Redesigning a nanobody against an Akkermansia PDZ domain-containing protein

The target was a PDZ domain-containing protein from Akkermansia, with this sequence: MPEDLGRALVIVKVQKDGPCSSAGILPGDVLLMAGGNKVDGVEKLERLLPSSGKLTVTVRRNQENRKVDLQF

The starting nanobody, numbered sequentially along its chain, was: QVQLVESGGGLVQPGGSLRLSCAASGFDVWMTAKTWVRQAPGKGPEWIATITMNDNTEYDDSTKGRFTISRDNAKNTLYLQMTSLKPEDTALYYCAKPDFDWLNANMVSFSYRGPGTQVTVSS

Here is the predicted structure of the unmutated complex.
């Protein structure tokens, strides 16, 4: 079934030595969930503030969903 | 009103070429990074290429060397020149804005994209 691309966030570059790189996020991943919330726009990500510890995200890669933990 | 409209798709043979256009209105194409993404039937979105405000370009490995992203600020239009097309390039192609940085990862939001232009590569 087609997804609404207008709300997707696609990773296009990952800086080395950052939380996304350390968690194994790759260019081409589509960000689906962060902190238990569906990501349907940039505004939700701007509201997610790093606290001490981790943030669990779900990305889609090669038609499979992956949960990864970002460390702060 | 902000709008993006893709065009230039069509049916081509393997090895062929197409130039896709993405006309922008309601904003200036040079003010943010711009990205081409494609989606084949039944698959998730696939990032193709990004051009920054400084004309730096990045490409997915599968299209690097075959596809060229560019823009014409005077016409307020983004382009994707595709060559050496393969059947696996068959997809609906979209342009998108804005670019977004989060936790040292650059992301493209598809909150603003057009209806897409179909590219079909078939012998």
């Amino acid at each position: 079934m087609p997804e609404d691309l207008g709300r997707a966030l696609v990773i296009v570059k990952v800086q080395k030595d950052g939380p996304c790189s350390s968690a194994g996020i790759l260019p081409g991943d589509v960000l689906l969930m962060a902190g238990g919330n569906k990501v349907d726009g940039v505004e939700k990500l701007e509201r997610l503030l790093p606290s001490s510890g981790k943030l669990t995200v779900t990305v889609r890669r090669n038609q499979e969903n992956r949960k990864v933990d970002l460390q702060f | 009103q902000v709008q993006l409209v893709e065009s230039g798709g069509g049916l081509v043979q393997p090895g062929g070429s197409l130039r896709l256009s993405c006309a922008a209105s309601g904003f200036d194409v040079w003010m943010t990074a711009k990205t081409w993404v494609r989606q084949a039937p039944g698959k998730g979105p696939e990032w193709i290429a990004t051009i920054t405000m400084n004309d730096n370009t990045e490409y997915d490995d599968s299209t690097k060397g075959r596809f060229t992203i560019s823009r014409d600020n005077a016409k307020n239009t983004l382009y994707l020149q595709m060559t050496s097309l393969k059947p696996e390039d068959t997809a609906l192609y979209y342009c998108a804005k804005p670019d977004f940085d989060w936790l040292n990862a650059n992301m493209v939001s598809f909150s603003y994209r057009g209806p897409g232009t179909q590219v079909t590569v078939s012998s």

Every structure and outcome here came from computation, and none was measured in an experiment.

Our first candidate made the replacements L103->G, N104->L and N106->I in the binder's CDR3 loop. They were predicted to leave the complex about as stable as before. Neither this candidate nor the starting nanobody could be placed reliably on the target, so contacts offered no explanation. The starting sequence remained the working design.

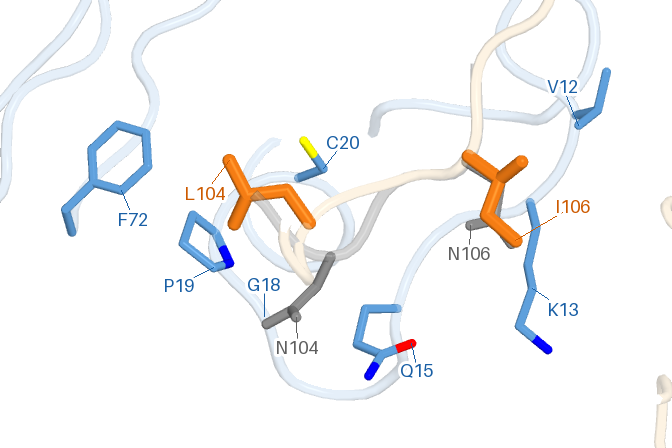
N104->L and N106->I near target V12, K13, Q15 and C20, with old side chains gray, new ones orange and target residues blue. The close-ups each come from a single predicted structure, whose polar contacts are dashed; only those that persist from model to model count as bonds in the text.

Next came F100->N, N104->L and S111->D, also in CDR3, with a predicted loss in affinity. An aromatic ring was removed, and a leucine and a negative charge were added, but the binding geometry was still too uncertain to say why that fared worse.

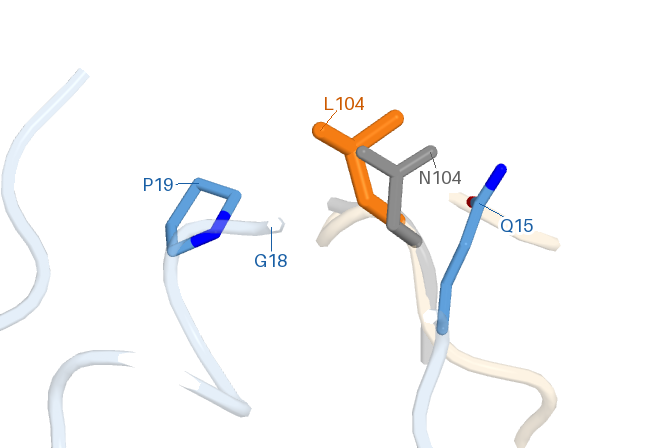
N104->L beside target Q15, G18 and P19.

The third candidate combined L103->G, M107->I, V108->A and F110->L. Its modelled grip was tighter, and it became the working design. Now we had an interface to look at. CDR3 ran along a target strand, pairing backbone to backbone much as peptides do in PDZ grooves. Binder A108 hydrogen-bonded to target V10, and binder L110 to target A8. The I107 side chain lay against target L9 and I11, L110 nestled among target L5, A8 and V10, and G103 just grazed target L49 and F72. Less bulk may have let the loop settle against the strand, though no single replacement could take the credit.

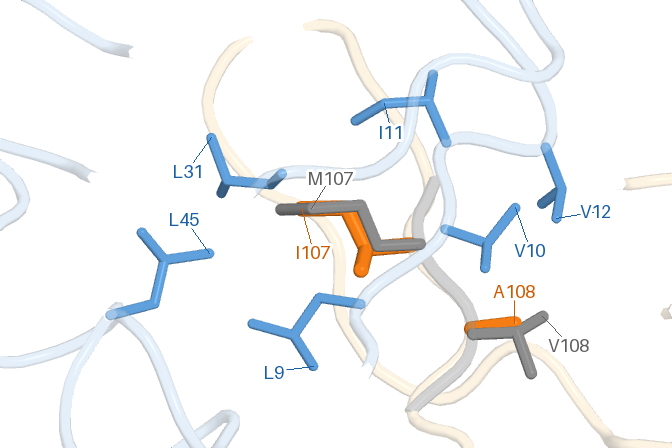
M107->I and V108->A with target L9, V10, I11 and V12.

We then set F100->N, A105->L and N106->A against this new working design, and predicted binding was inferior. Binder F100 had rested on the target helix at V42, L45 and E46, A105 had met target I11 and C20, and N106 had paired with the backbone of target V12 and K13. The candidate had no dependable placement. Losing the ring against the helix was one plausible cause.

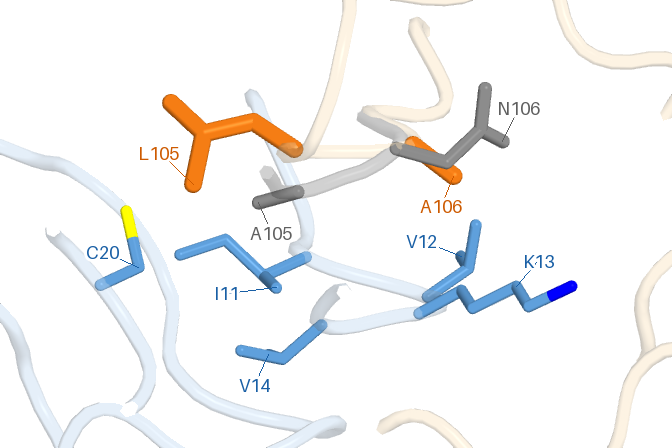
N106->A and A105->L with target I11, V12, K13 and C20.

For binding, I107->V, S109->M and L110->T were predicted to be harmful. Binder S109 had only brushed the target, but I107 and L110 had covered the hydrophobic surface around target L5, L9 and I11. A shorter valine and a polar threonine would probably cover it less well, although the new complex was too uncertain to confirm that.

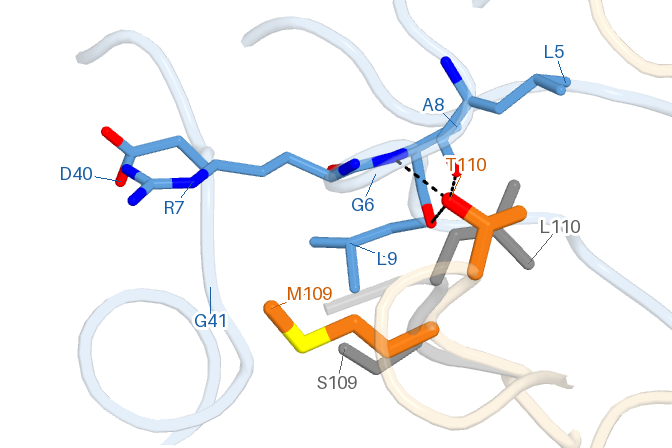
L110->T and S109->M near target L5, A8 and L9.

The replacements N104->L, A105->L and S109->E destabilized the modelled complex. Binder N104 had hydrogen-bonded to the backbone of target Q15 and C20, and to target S21. A leucine side chain cannot make such bonds, and glutamate brought a charge to a position near target L9 and V42. With no trustworthy geometry for the candidate, we could not tell what mattered.

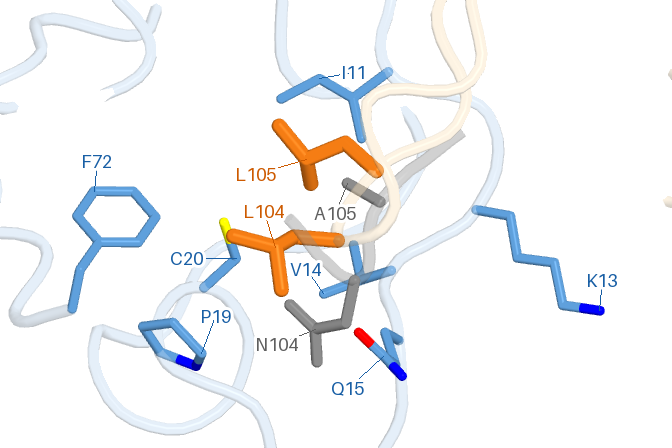
N104->L and A105->L among target I11, Q15, C20 and F72.

The following candidate carried D101->V, A105->L, N106->Y and S109->T. It showed a computed gain in affinity and became the working design. Binder L105 now lay against target I11 and V14, where alanine had met I11 and C20. Y106 kept the backbone bonds to target V12 and K13, while its packing moved from V12 to K13, whose long aliphatic stem suits an aromatic ring. T109 leaned on target L9, and V101, like the aspartate before it, had no consistent partner. Better coverage of the strand may have outweighed losses elsewhere, including binder I107's contact with target I11.

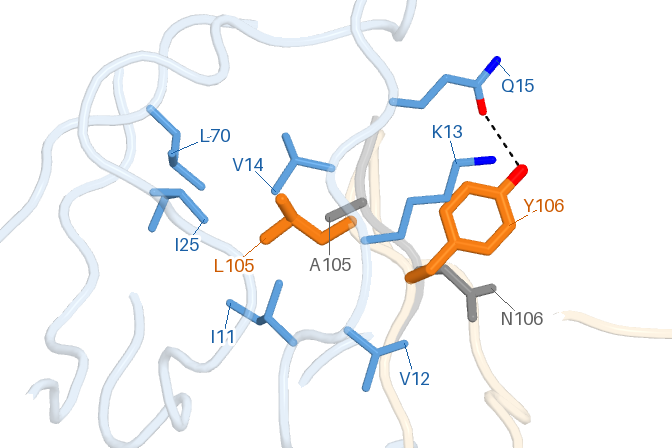
N106->Y and A105->L along target I11, V12, K13 and V14.

With W102->S, N104->L, Y106->F and I107->D, the predicted grip was far looser. Binder W102 had sat among target L45, L49, L55, V57 and L70, and I107 against target L9. Serine could hardly fill that hydrophobic pocket, and aspartate is a poor partner for leucine. Those remained suspicions, since the candidate found no clear binding position.

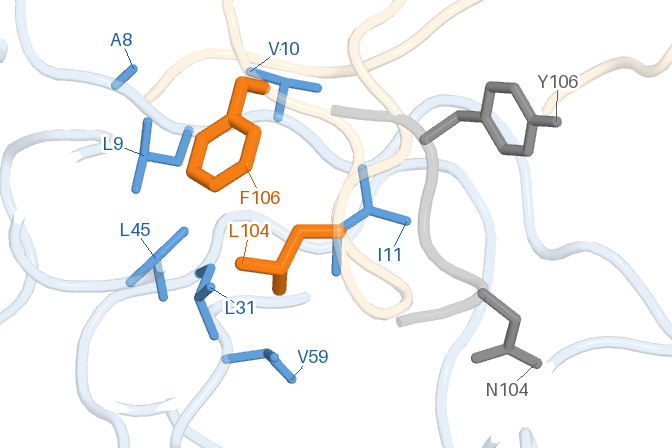
Y106->F and N104->L, overlaid on the working design's pose, with target L9, V10, I11 and L45.

We compared T35->I in CDR1, together with F100->G and N104->S, with the working design, and computed binding was far inferior. Binder T35 had touched target V12, F100 the target helix, and N104 target Q15, G18 and C20. Disturbing these separate supports at once may have been too much, but no reliable structure emerged to show it.

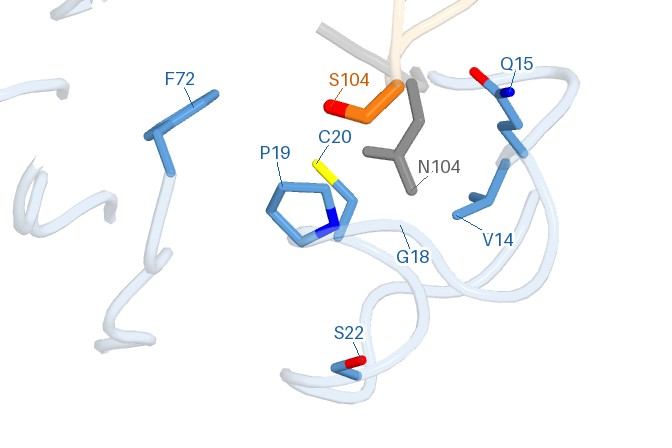
N104->S beside target Q15, G18, P19 and C20.

The set F100->Y, N104->L, Y106->S and A108->L was predicted to harm binding. Serine removed the ring that had lain on target K13, and leucine added bulk where binder A108 paired with the backbone of target V10. Crowding at the strand was a possibility, though this candidate's placement was also unresolved.

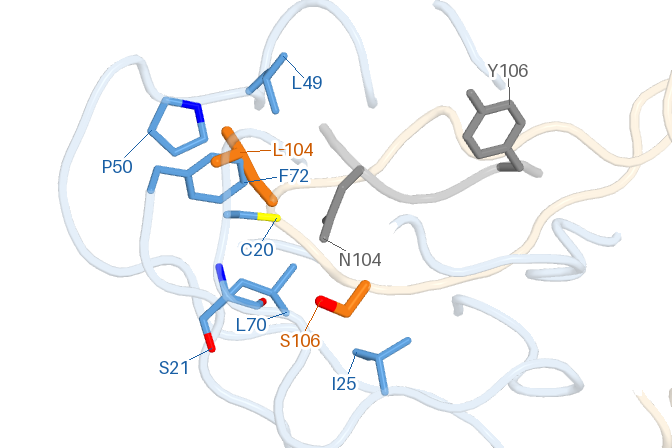
N104->L and Y106->S, overlaid on the working design's pose, with target C20, L49 and F72.

Then came W102->S, A108->F and L110->W, which were predicted to destabilize the complex. Here we could see the binder shift. S102 barely reached target L49, leaving the tryptophan's pocket behind. F108 lost the backbone bond to target V10, and W110 kept contact with V10 but let go of target L5. A new salt bridge from binder E58 to target K13 did not make up the difference. The large rings may have fitted poorly along the strand.

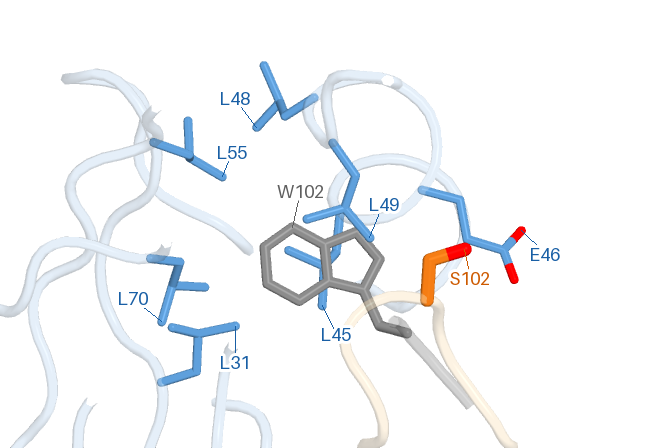
W102->S with target L45, L49, L55 and L70.

The replacements G103->D, L105->F, Y106->R and I107->L brought a large computed loss in affinity. Binder G103 had been close to target L49 and F72, poor company for a charge, and arginine put a positive side chain where tyrosine had covered the positive target K13. The other two replacements reshaped side chains that had met target L9, I11 and V14. The charges were plausible culprits, but the complex was too ill-defined to tell.

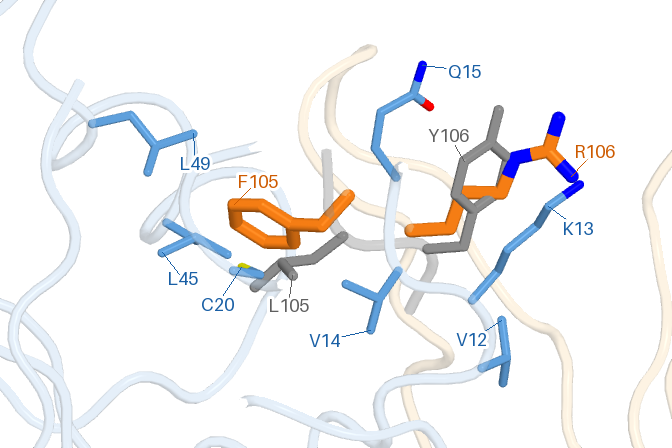
L105->F and Y106->R with target V12, K13, V14 and C20.

With P98->V, W102->G and N104->L, the predicted grip was far tighter, and this candidate became the working design. Binder V98 touched target V12 as proline had, and G102 only skimmed target E46 and L49. L104 gave up asparagine's side-chain hydrogen bonds, kept the backbone bond to target Q15, and settled among target P19, C20, L49 and F72. Binder F100 moved from the helix to target Q15, while framework residues P45 and W47 gained contacts with target V10 and V12, respectively.

Remember that N104->L had appeared repeatedly without a gain, once even alongside W102->S. Perhaps glycine at 102 supplied both the room and the flexibility for leucine to reach this hydrophobic patch, but the three replacements were never separated on this background.

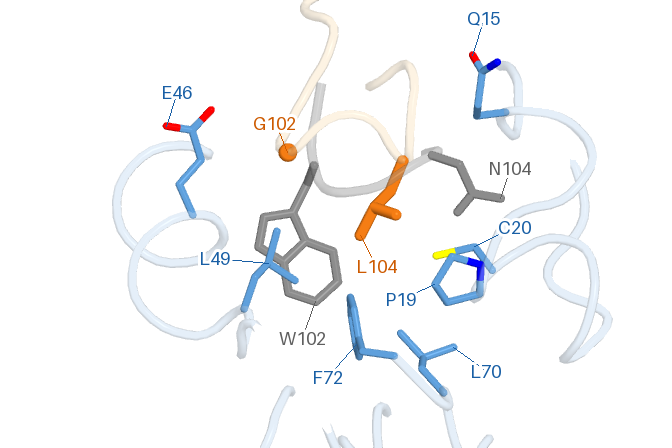
N104->L and W102->G with target Q15, P19, C20, L49 and F72.

Set against that working design, the candidate with T32->Y and A33->Y in CDR1 and S111->D in CDR3 had inferior modelled binding. Binder position 32 still had no lasting contact, Y33 just reached target K13, and D111 grazed target R7 as well as the G6 that serine had brushed. These faint contacts did not explain the loss.

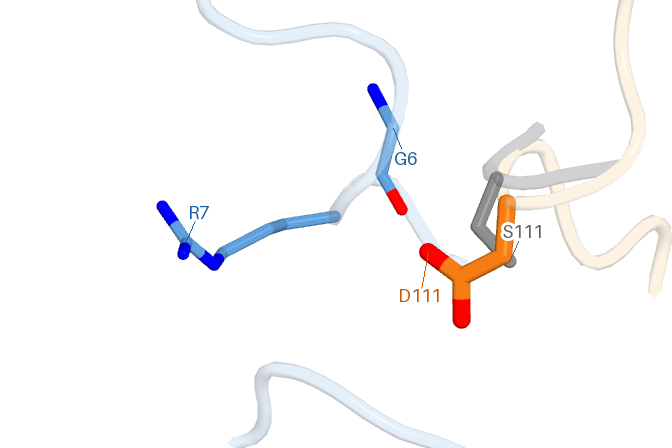
S111->D beside target G6 and R7.

For binding, M53->I in CDR2 with F100->D, L104->I and Y106->P was predicted to be very harmful. Binder position 53 stayed off the interface, and D100 lost the contact with target Q15. I104 still met target P19 and F72, but lost C20, L49 and the backbone bond to Q15. Proline has no backbone amide hydrogen to donate, and P106 kept the bond to target V12 but not to K13. The frayed strand pairing probably contributed.

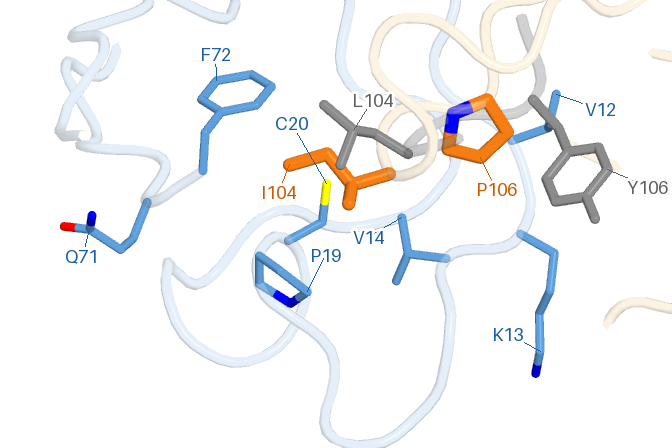
L104->I and Y106->P with target V12, K13, V14, P19 and F72.

Together, G102->R, Y106->S, T109->Q and L110->I strongly destabilized the computed complex. Binder S106 kept tyrosine's partners, Q109 gained target L9 and V42, and I110 added target A8 and V10, so those contacts did not account for it. However, R102 found no stable partner, while binder F100 lost target Q15 and binder V101 lost target L45 and E46. Replacing the flexible glycine may have distorted that stretch of the loop.

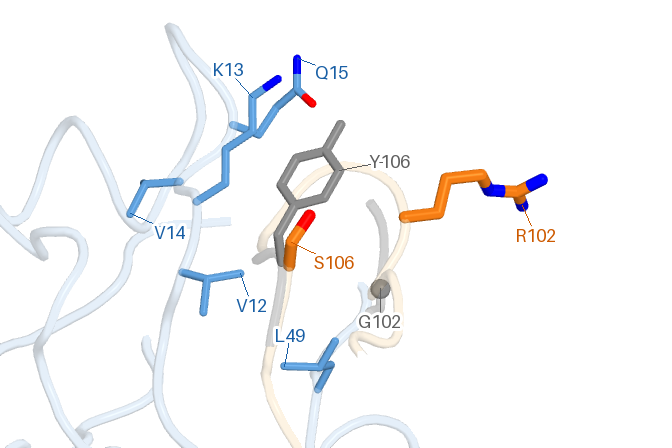
Y106->S and G102->R with target V12, K13, Q15 and L49.

The candidate with M53->I, F100->G, T109->D and S111->D showed a predicted loss in affinity. Binder positions 53 and 109 had no persistent contacts before or after, and D111 only brushed target G6, as serine had. G100 gave up the packing against target Q15, binder V101 lost target E46, and binder P45 traded target L5 for V30. The missing ring was a likely contributor, though the added charges could also have mattered.

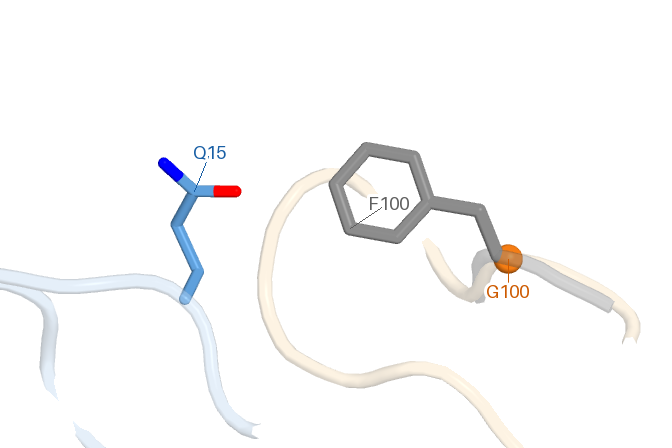
F100->G beside target Q15.

The best design overall was therefore the one completed by P98->V, W102->G and N104->L, which also carried forward D101->V, L103->G, A105->L, N106->Y, M107->I, V108->A, S109->T and F110->L. It was predicted to bind far better than the starting nanobody, with moderate confidence in its interface. Its sequence was: QVQLVESGGGLVQPGGSLRLSCAASGFDVWMTAKTWVRQAPGKGPEWIATITMNDNTEYDDSTKGRFTISRDNAKNTLYLQMTSLKPEDTALYYCAKVDFVGGLLYIATLSYRGPGTQVTVSS

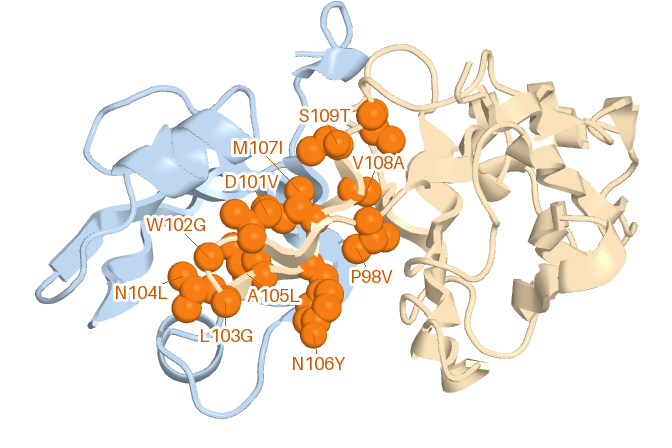
The whole final complex, with the target pale blue, the binder pale orange and side chains that differ from the start as orange spheres.

So what did this target want from a binder? The predictions favored a CDR3 that paired with its strand, through backbone bonds from binder L104, Y106 and A108 to target Q15, K13, V12 and V10. Around that pairing they favored hydrophobic side chains: leucine at 104 among target P19, C20, L49 and F72, leucine at 105 on target I11 and V14, tyrosine at 106 on target K13, isoleucine at 107 on target L9, and leucine at 110 on target L5. Binder V101 covered the helix and F100 met target Q15, while binder T35, P45, W47, Y94, V98 and R113 added support around target L5 and V12. Small residues suited binder positions 102, 103 and 108 in this arrangement.

The predictions went against candidates that replaced binder F100, put proline at 106, added bulk at 108, or introduced charges along CDR3. Because replacements always came in groups, each of these preferences remained an inference from combinations.